Designing an antibody against ribosomal protein uL13

The binder, an antibody Fv, covers a surface of large ribosomal subunit protein uL13 made mostly of loops. A long loop with hydrophobic and charged side chains lies beside the target's N-terminal strand, and a helix adds a tyrosine to the site.

Target sequence: MIVIDGEGQILGRLASYVAKELLKGNEVVVFNCDGIVVTGNPKNIKERFKEKRDRGDPHHGPYYPRRSDGIFRRSVRGMLPRKKARGREAFKRLKVYKGNPLGLEGIKVSKTKDEITCKSLTLAEITKVLGD

Starting antibody: VH: DVQLQESGPSLVKPSQTLSLTCSVTGDSISEKAWSWIRKFPGNRLEYMGYVARYDLSDYNPSLKSRISITRDTSKNQYYLDLNSVTTEDTATYYCANGGHEYWGQGTLVTVSA VL: DIVLTQSPATLSVTPGNSVSLSCRASQSILFQLHWYQQKSHESPRLLIKYADELESGIPSRFSGSGSGTDFTLSINSVETEDFGMYFCQQSLFIIPTFGGGTKLEIK

Computed backbone of the complex, before any changes:
């Protein structure tokens, strides 16, 4: 089991690493999803996520998640071969949390100051835009 | 300051259960993970396992059939039980916090007939 | 399971000289490697976390480097208080493993 502290980790890079480890057969826990970051211009990030939210049909799924843990979980799901059983079974091995409810020590997959040299938003900030 | 202190028997007979207590001061054990680690003669360290919030625990696969790590948050203590010991379980036993920044002094447990 | 191989098993050094201790992982552990010192009759002491981050209160003559599978602990100008055992530990998995240790002794 690999336990990851999501604080300061870049969404795409973290999700890609997690998907790779899940496909190896490892259980993965990601916590502090509020602190995961998306790099780029804040205005463009907000607009992109609002567009994802607004495409959902209120009576027919799938809906875009409005919580940080759900957003991260959706990003990992999108990187797995869901048409194949191994991708579906890999996804079942993922657990995600907004905070750290289990009190576990977690790793960082990238050193934060080496990875964030440009503008970014946290998933917490993005969820405020989505009407969380 | 976080402080940890191991207590328990220093001599255990083969086939018996080794039981140790870690008393923690300076922090509450209820919200964090807490570990047991042992050092064999010849300076080999072995991580044994942890107990965390909601009594979540996990163990070194080599010990999984005979180890239990539990806690009592009202006493701010956590425990190691190792069943069916042999002379190969002779070691110095340490408790430590989840990040391994704070260690107890260690307690030598000898398994001998 | 991740095996950590430390070399050499014993390193003899005259105080004032510099040394490097090796830890090699059987698979990539990113930068999830930590170094401990254990002197006789003492508990392990964390020196370096995450391959290269010096723990608070540790002398600056200690430094760490490496990533992936190959890691090094360096001690610049060894002092007499530095003799003892040195262990590496990986934390990629929640159940970590330790290296076999290097004994640093006076030549």
């Amino acid at each position: 089991m690999i336990v990851i502290d999501g604080e300061g980790q870049i969404l795409g890079r973290l999700a890609s690493y997690v998907a790779k480890e899940l496909l190896k057969g490892n259980e993965v826990v990601v916590f502090n999803c509020d602190g995961i970051v998306v790099t780029g211009n804040p205005k463009n990030i907000k607009e992109r996520f609002k567009e994802k939210r607004d495409r959902g049909d209120p009576h027919h799924g799938p809906y875009y998640p409005r919580r940080s843990d759900g957003i991260f979980r959706r990003s990992v799901r999108g990187m797995l071969p869901r048409k194949k059983a191994r991708g579906r079974e890999a996804f079942k091995r993922l657990k995600v949390y907004k905070g750290n409810p289990l009190g576990l020590e977690g790793i960082k997959v990238s050193k934060t100051k080496d990875e964030i040299t440009c503008k970014s938003l946290t998933l917490a900030e993005i969820t405020k835009v989505l009407g969380d | 300051d976080v402080q940890l202190q191991e207590s328990g028997p220093s001599l255990v007979k083969p086939s018996q259960t080794l039981s140790l207590t870690c008393s923690v001061t300076g922090d509450s054990i209820s919200e964090k993970a807490w570990s047991w680690i042992r050092k064999f003669p010849g300076n080999r360290l072995e991580y044994m396992g942890y107990v965390a919030r909601y009594d979540l625990s996990d163990y070194n696969p080599s010990l999984k059939s005979r180890i239990s790590i539990t806690r009592d948050t009202s006493k701010n203590q956590y425990y190691l039980d190792l069943n069916s010991v042999t002379t190969e379980d002779t070691a110095t036993y340490y408790c430590a916090n989840g990040g391994h920044e704070y260690w107890g002094q260690g307690t030598l447990v000898t398994v001998s007939a | 399971d991740i095996v950590l191989t430390q070399s050499p098993a014993t390193l003899s050094v005259t105080p004032g000289n510099s040394v490097s201790l090796s830890c090699r992982a059987s698979q990539s552990i990113l930068f999830q490697l930590h170094w401990y010192q254990q002197k006789s009759h003492e508990s392990p002491r964390l020196l370096i976390k995450y391959a290269d981050e010096l723990e608070s209160g540790i002398p600056s003559r200690f430094s760490g480097s490496g990533s992936g599978t190959d890691f090094t602990l360096s001690i610049n100008s060894v002092e007499t208080e530095d003799f003892g055992m040195y262990f590496c530990q990986q934390s990629l998995f929640i159940i970590p493993t330790f290296g076999g240790g290097t004994k640093l002794e006076i030549k």

Every structure and change in binding described here comes from computation, not measurement. Numbering is sequential along each chain. Antibody residues are labelled heavy-chain or light-chain, and unlabelled residues belong to the target. Each round is compared with the baseline, the best design so far.

Round 1. Problem: What is the expected binding outcome of heavy-chain Leu56Tyr in CDR-H2? Solution: Probably improved binding. The tyrosine rests against Leu102, as the leucine does. Elsewhere, heavy-chain Arg53 gains a hydrogen bond between its backbone and that of Leu102, and light-chain Leu92 meets Ile2. The larger ring may help by adjusting how the antibody sits. The edit enters the baseline.

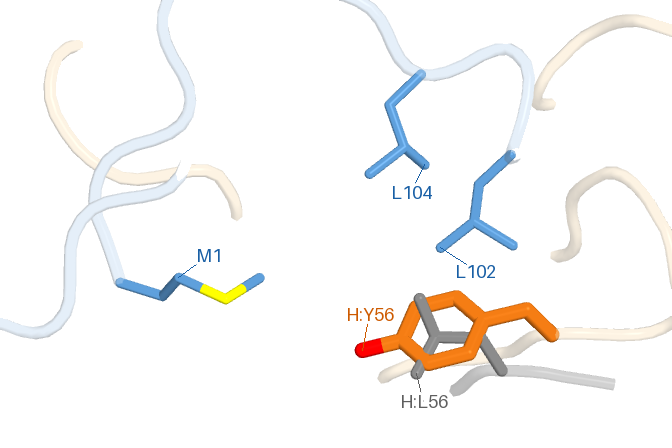
Heavy-chain Leu56Tyr is shown with the old side chain gray, the new one orange, and target Met1, Leu102 and Leu104 blue. Only one of the repeated predictions is pictured each time, with dashes for its possible hydrogen bonds; the description keeps to bonds found in a majority of the models.

Round 2. Problem: Is the variant with light-chain Phe93Gln and Ile94Ala in CDR-L3 a stronger binder? Solution: No, it is predicted to be far weaker. The phenylalanine covers Met1, Ile2 and Asn26, whereas glutamine only grazes Met1. Alanine keeps the backbone hydrogen bond with Met1 but loses isoleucine's packing against Met1 and Val3, and light-chain Leu92 leaves Ile2. Uncovering this hydrophobic patch is the likely cost. The baseline stands.

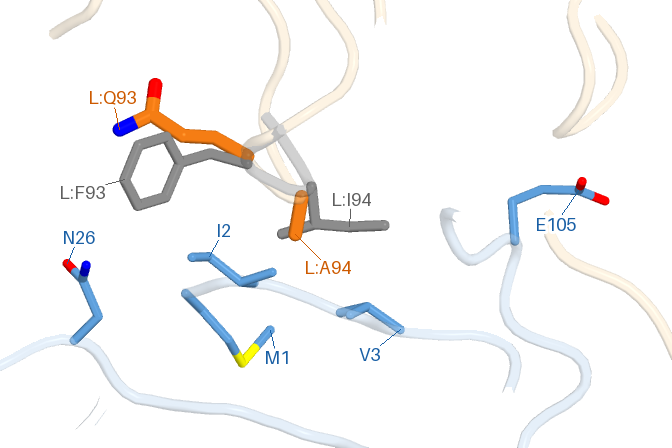
Light-chain Phe93Gln and Ile94Ala appear with Met1, Ile2, Val3 and Asn26.

Round 3. Problem: What happens to binding when the antibody carries heavy-chain Glu31Asp in CDR-H1 and light-chain Phe31His in CDR-L1? Solution: Binding probably stays level. Either acid merely brushes Gly103. Phenylalanine lies along Lys108, Val109, Ser110 and Lys111, while histidine retains only Lys111. Heavy-chain Ala33 also loses its backbone bond with Gly103. The contacts do not explain why these losses are tolerated. Neither edit is kept.

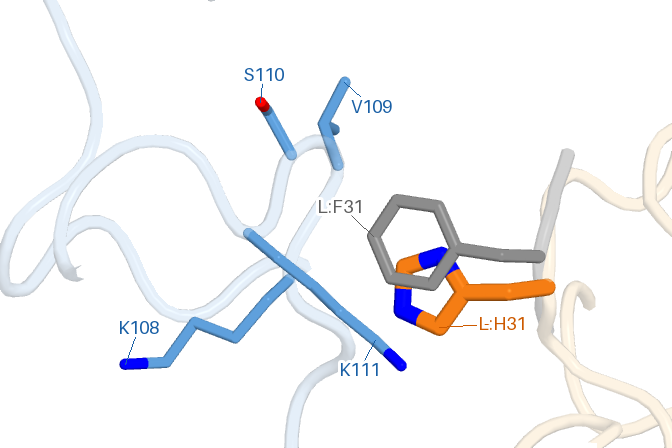
Light-chain Phe31His appears with Lys108 through Lys111.

Round 4. Problem: If the baseline acquires heavy-chain Tyr50Asn and Tyr56Glu, which way would binding move? Solution: Sharply downward, most likely. These CDR-H2 tyrosines press against Leu104 and Leu102, respectively. The variant cannot be placed reliably on the target, so its contacts are unknown, but a small amide and a charged acid are plausibly poor partners for leucines. Both tyrosines stay.

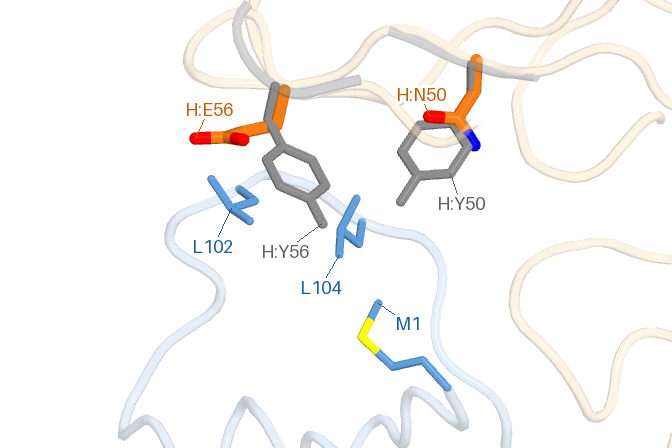
Heavy-chain Tyr50Asn and Tyr56Glu are laid onto the baseline's pose beside Leu102 and Leu104.

Round 5. Problem: Should heavy-chain Arg53Lys with Tyr54Leu, both in CDR-H2, count as a gain-of-binding variant? Solution: Yes, it is predicted to gain binding. Lysine preserves arginine's packing and backbone bond with Leu102, and leucine, like tyrosine, only skims Pro101 and Leu102. However, heavy-chain Tyr56 and light-chain Ile94 now reach Leu104. A closer fit there may explain the gain, though neither edit can be credited alone. Both join the baseline.

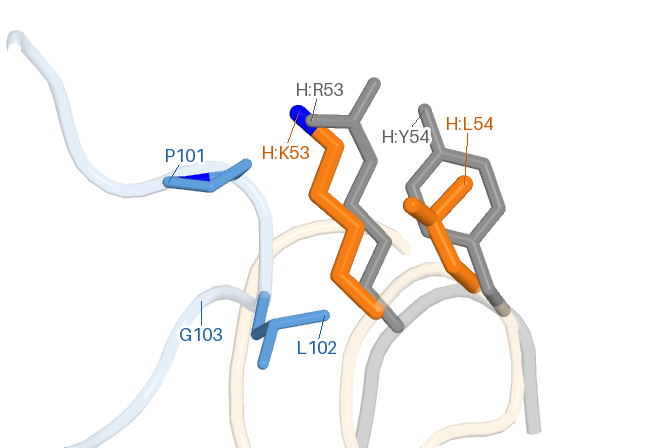
Heavy-chain Arg53Lys and Tyr54Leu appear with Pro101, Leu102 and Gly103.

Round 6. Problem: Would heavy-chain Glu31Asp and light-chain Phe31His compromise this new baseline's hold? Solution: Unlikely; the hold probably stays the same. Either acid remains at the fringe of Gly103. Histidine keeps phenylalanine's contacts with Ser110 and Lys111, gives up Val109 and hydrogen-bonds to the Lys108 backbone, perhaps an even trade. Neither edit is adopted.

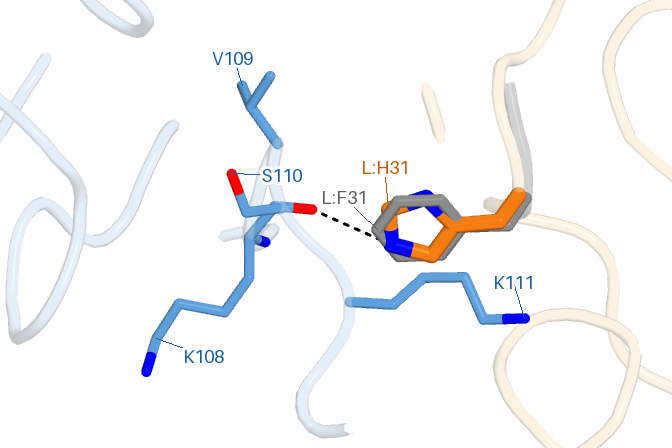
Light-chain Phe31His is drawn beside Lys108, Val109, Ser110 and Lys111.

Round 7. Problem: What is the expected outcome of heavy-chain Lys53Ile and Asp58Met in CDR-H2, with light-chain Tyr50Trp in CDR-L2? Solution: Probably greatly diminished binding. In the baseline, the lysine packs and bonds with Leu102, the aspartate hardly reaches Met1, and the tyrosine's backbone bonds to Lys111. No dependable pose emerges for the variant. Branched isoleucine or bulky tryptophan might disturb those backbone bonds, but the cause is unresolved. All three edits are dropped.

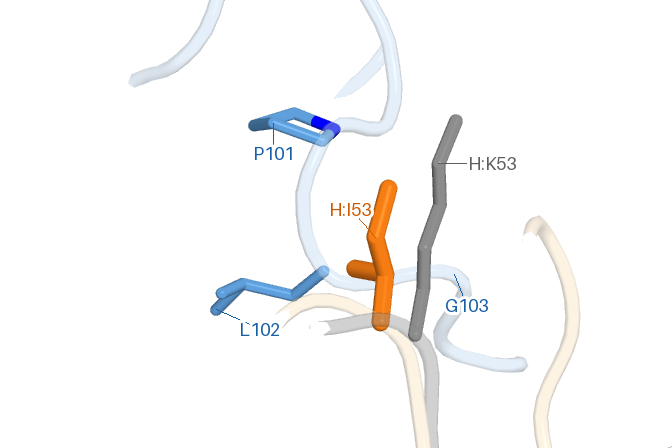
Heavy-chain Lys53Ile appears with Pro101, Leu102 and Gly103.

Round 8. Problem: Is the variant with heavy-chain Tyr56Phe and light-chain Phe93Met and Ile94Ser a stronger binder? Solution: No, it is computed to be weaker. The heavy-chain ring still covers Leu102 and Leu104. In CDR-L3, methionine keeps Ile2 but loses Met1 and Asn26, while serine adds a hydrogen bond to the Met1 backbone but loses Val3 and Leu104. Light-chain Leu92 also leaves Ile2. The extra bond apparently cannot repay the lost packing, and the baseline stands.

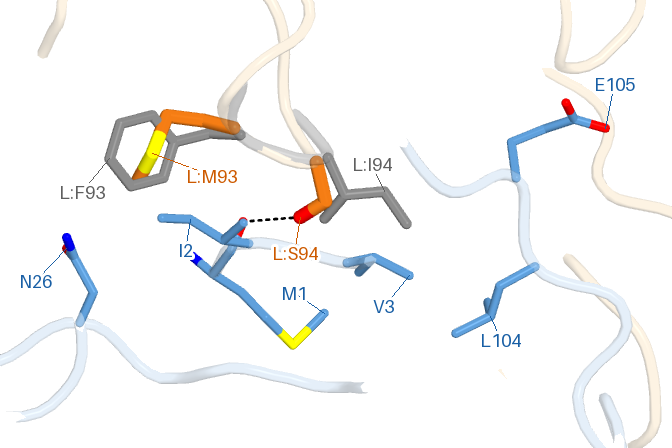
Light-chain Phe93Met and Ile94Ser appear with Met1, Ile2, Val3, Asn26 and Leu104.

Round 9. Problem: What happens to binding with heavy-chain Leu54Ile and, in CDR-L1, light-chain Leu30Thr? Solution: It probably stays level. Isoleucine turns a glancing contact with Leu102 into packing, and heavy-chain Lys53 reaches Gly103. Meanwhile, the shorter threonine gives up most of leucine's contact with Tyr17. These changes may cancel, or each may matter little. Neither edit is kept.

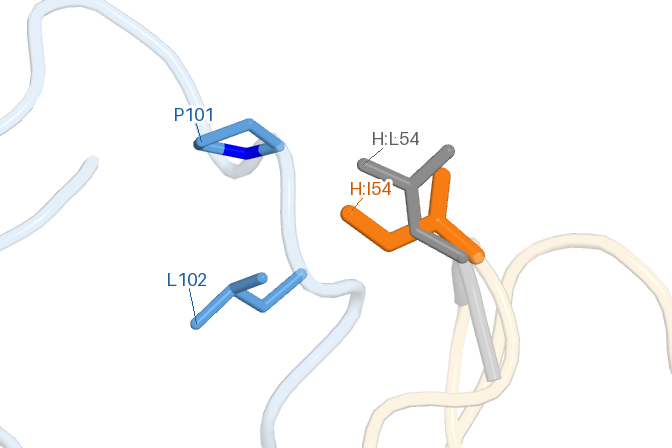
Heavy-chain Leu54Ile appears with Pro101 and Leu102.

Round 10. Problem: If the baseline acquires light-chain Leu30Phe, Tyr50Phe and Asp52Ser, which way would binding move? Solution: Downward, most likely. Light-chain Phe30 still meets Tyr17, but both edited CDR-L2 positions release Lys111, losing the tyrosine's backbone hydrogen bond and the aspartate's salt bridge. Heavy-chain Tyr56 and light-chain Ile94 also slip off Leu104. Depriving the charged lysine of these polar partners probably contributes. The baseline is unchanged.

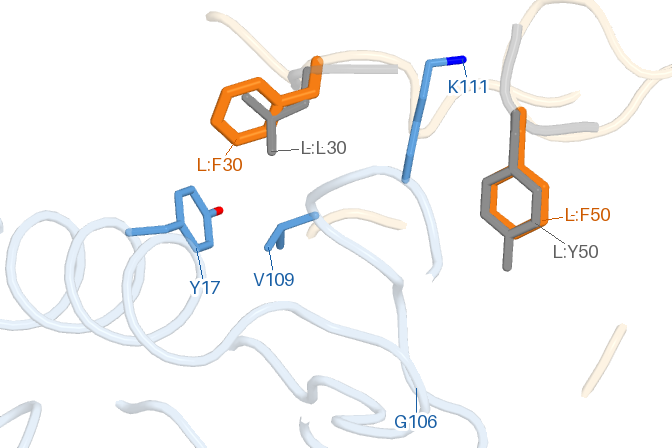
Light-chain Leu30Phe and Tyr50Phe appear with Tyr17, Val109 and Lys111.

Round 11. Problem: Should light-chain Phe31His alone be considered a gain-of-binding variant? Solution: No, the predicted effect is neutral. Packing along Val109, Ser110 and Lys111 gives way to a hydrogen bond with the Lys108 backbone. This stretch seems to accept a polar ring as readily as a hydrophobic one. Phenylalanine stays.

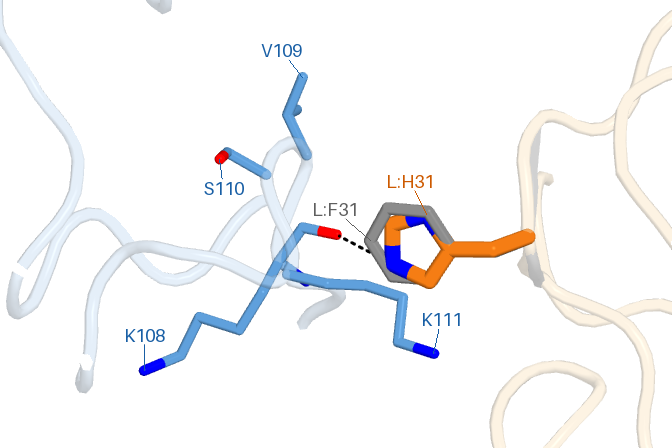
The single edit light-chain Phe31His is shown with Lys108 through Lys111.

Round 12. Problem: Would heavy-chain Lys53Arg with light-chain Tyr50Met and Asp52Asn compromise the antibody's hold? Solution: Unlikely; it probably stays the same. Arginine keeps the Leu102 contacts, adds packing against Pro101 and Gly103, and bonds to the Asn100 backbone. Methionine preserves the backbone bond to Lys111, and asparagine replaces the salt bridge with a hydrogen bond. A neutral polar partner may suffice there, unless the arginine masks a loss. None is carried forward.

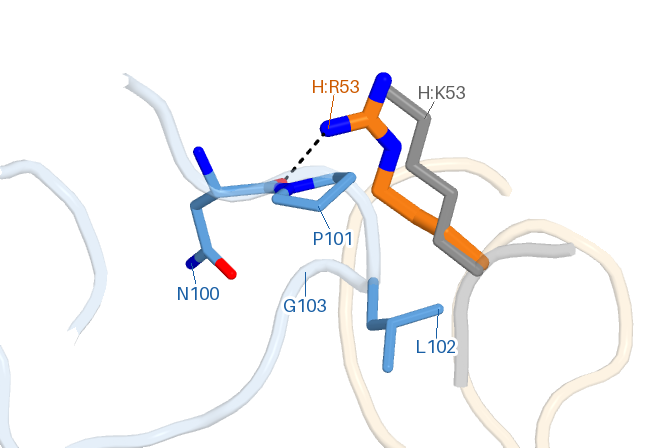
Heavy-chain Lys53Arg appears with Asn100 through Gly103.

Round 13. Problem: What is the expected outcome of heavy-chain Tyr56Phe alone? Solution: Probably unchanged binding. Both rings lie against Leu102 and Leu104, so the hydroxyl appears dispensable. This points to the light-chain edits as the source of the loss in round 8. Tyrosine remains in the baseline.

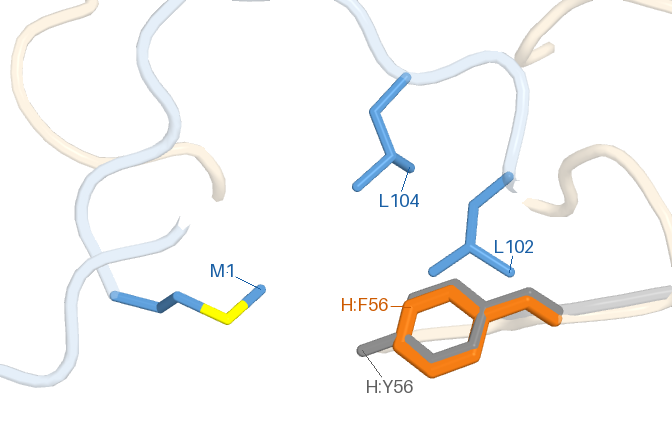
Heavy-chain Tyr56Phe appears with Met1, Leu102 and Leu104.

Round 14. Problem: Is the variant with heavy-chain Glu31Asp, Ala33Gln and Gly99Ser a stronger binder? Solution: Yes, it is predicted to be stronger. In CDR-H1, glutamine retains alanine's backbone bond with Gly103, and its longer side chain packs against Glu105 and hydrogen-bonds to that residue's backbone. The aspartate only brushes Gly103, and the CDR-H3 serine only brushes Glu105, like the residues they replace. The new contacts suggest a role for glutamine, but its effect is not isolated. All three edits join the baseline.

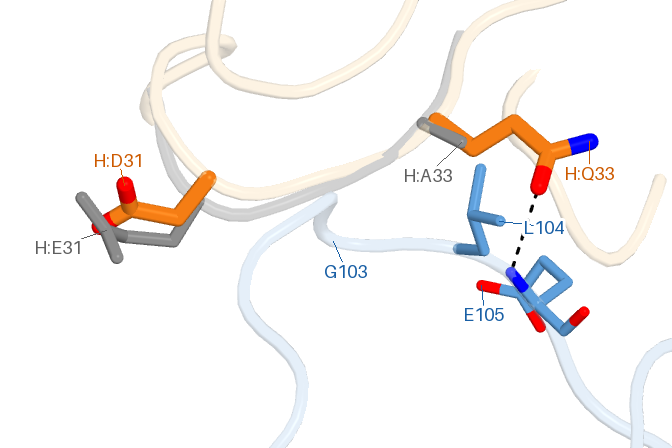
Heavy-chain Ala33Gln and Glu31Asp appear with Gly103, Leu104 and Glu105.

Round 15. Problem: What happens to binding with heavy-chain Gln33Ala and light-chain Phe31Tyr and Phe93Met? Solution: It probably deteriorates. Alanine loses the Glu105 contacts and the Gly103 bond. Tyrosine trades Val109 for a bond to the Lys108 backbone, and methionine keeps Ile2 without Met1 or Asn26. Packing around Leu104 thins, and a salt bridge from light-chain Glu53 to Lys111 disappears. Several losses may share the blame. The baseline stands.

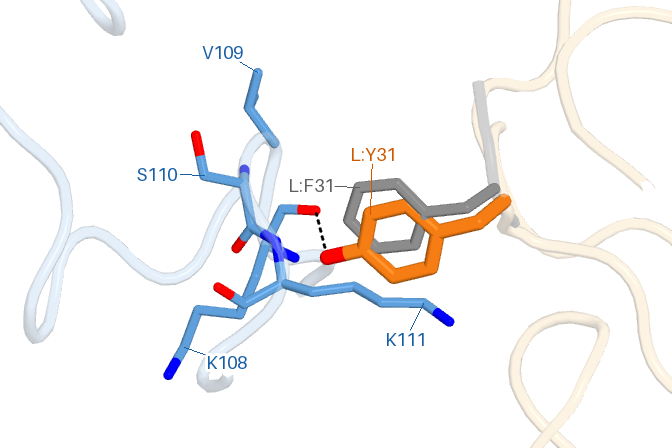
Light-chain Phe31Tyr appears with Lys108 through Lys111.

Round 16. Problem: If the baseline acquires light-chain Gln32Glu, Asp52Tyr and Phe93Ser, which way would binding move? Solution: Steeply downward, most likely. In the baseline, the CDR-L1 glutamine rests on Ile107 and bonds to the Lys108 backbone, the aspartate pairs with Lys111, and the phenylalanine covers Met1, Ile2 and Asn26. The variant has no trustworthy pose. Putting a charge beside Ile107 while removing a salt bridge and a ring may undermine all three light-chain loops. The edits are discarded.

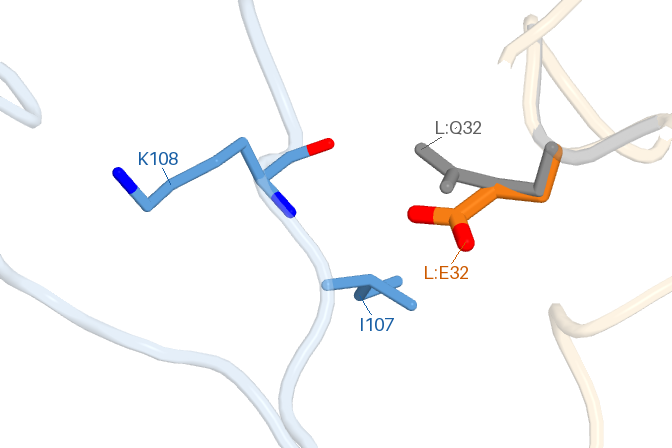
Light-chain Gln32Glu is laid onto the baseline's pose beside Ile107 and Lys108.

Round 17. Problem: Should heavy-chain Lys32Thr, Leu54Lys and Tyr56Phe together count as a gain-of-binding variant? Solution: No, the computed effect is neutral. The CDR-H1 threonine grazes Gly103 like its predecessor. The new lysine skims Pro101, where leucine skims both Pro101 and Leu102, and the ring still covers Leu102 and Leu104. With that packing intact, the peripheral changes seem to matter little. None is kept.

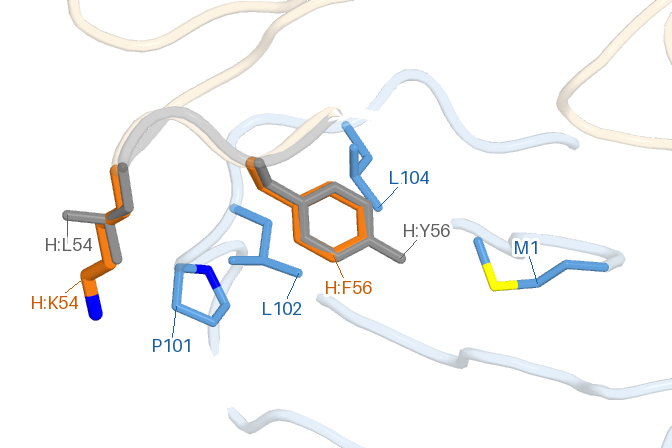
Heavy-chain Tyr56Phe and Leu54Lys appear with Pro101, Leu102 and Leu104.

The best design is the baseline from round 14, carrying heavy-chain Glu31Asp, Ala33Gln, Arg53Lys, Tyr54Leu, Leu56Tyr and Gly99Ser with the original light chain. It is predicted to bind far better than the start, and its interface is modelled with confidence.

Final antibody: VH: DVQLQESGPSLVKPSQTLSLTCSVTGDSISDKQWSWIRKFPGNRLEYMGYVAKLDYSDYNPSLKSRISITRDTSKNQYYLDLNSVTTEDTATYYCANGSHEYWGQGTLVTVSA VL: DIVLTQSPATLSVTPGNSVSLSCRASQSILFQLHWYQQKSHESPRLLIKYADELESGIPSRFSGSGSGTDFTLSINSVETEDFGMYFCQQSLFIIPTFGGGTKLEIK

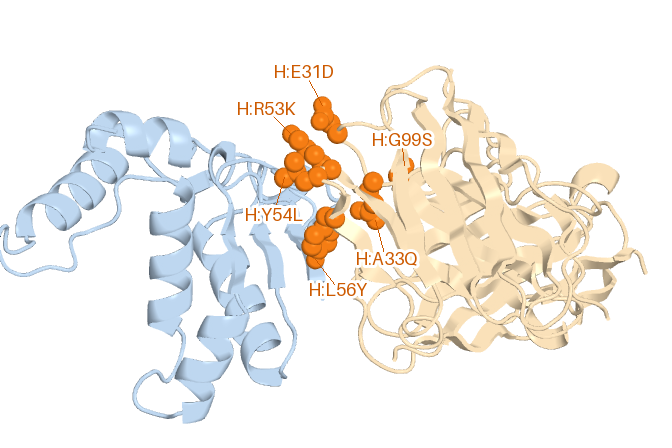
The final complex shows the target pale blue, the antibody pale orange, and side chains that differ from the start as orange spheres.

Against this target, the predictions favor hydrophobic cover in two places. The N-terminal patch suits large nonpolar side chains, light-chain Phe93 and Ile94, supported by light-chain Leu92. Leu102 and Leu104 suit aromatic rings at heavy-chain positions 50 and 56, with tyrosine or phenylalanine serving at 56.

Along the long loop, the predictions favor polar partners: heavy-chain Gln33 at Gly103 and Glu105, lysine or arginine at heavy-chain position 53 with its backbone bonded to Leu102, light-chain Gln32 at the Lys108 backbone, and aspartate or perhaps asparagine at light-chain position 52 for Lys111. Heavy-chain positions 31, 32 and 54 and light-chain positions 30 and 31 appear more permissive. Although most of the evidence comes from combined edits, the predictions argue against putting small or polar residues over the hydrophobic patches, and against breaking CDR-L2's bonds to Lys111.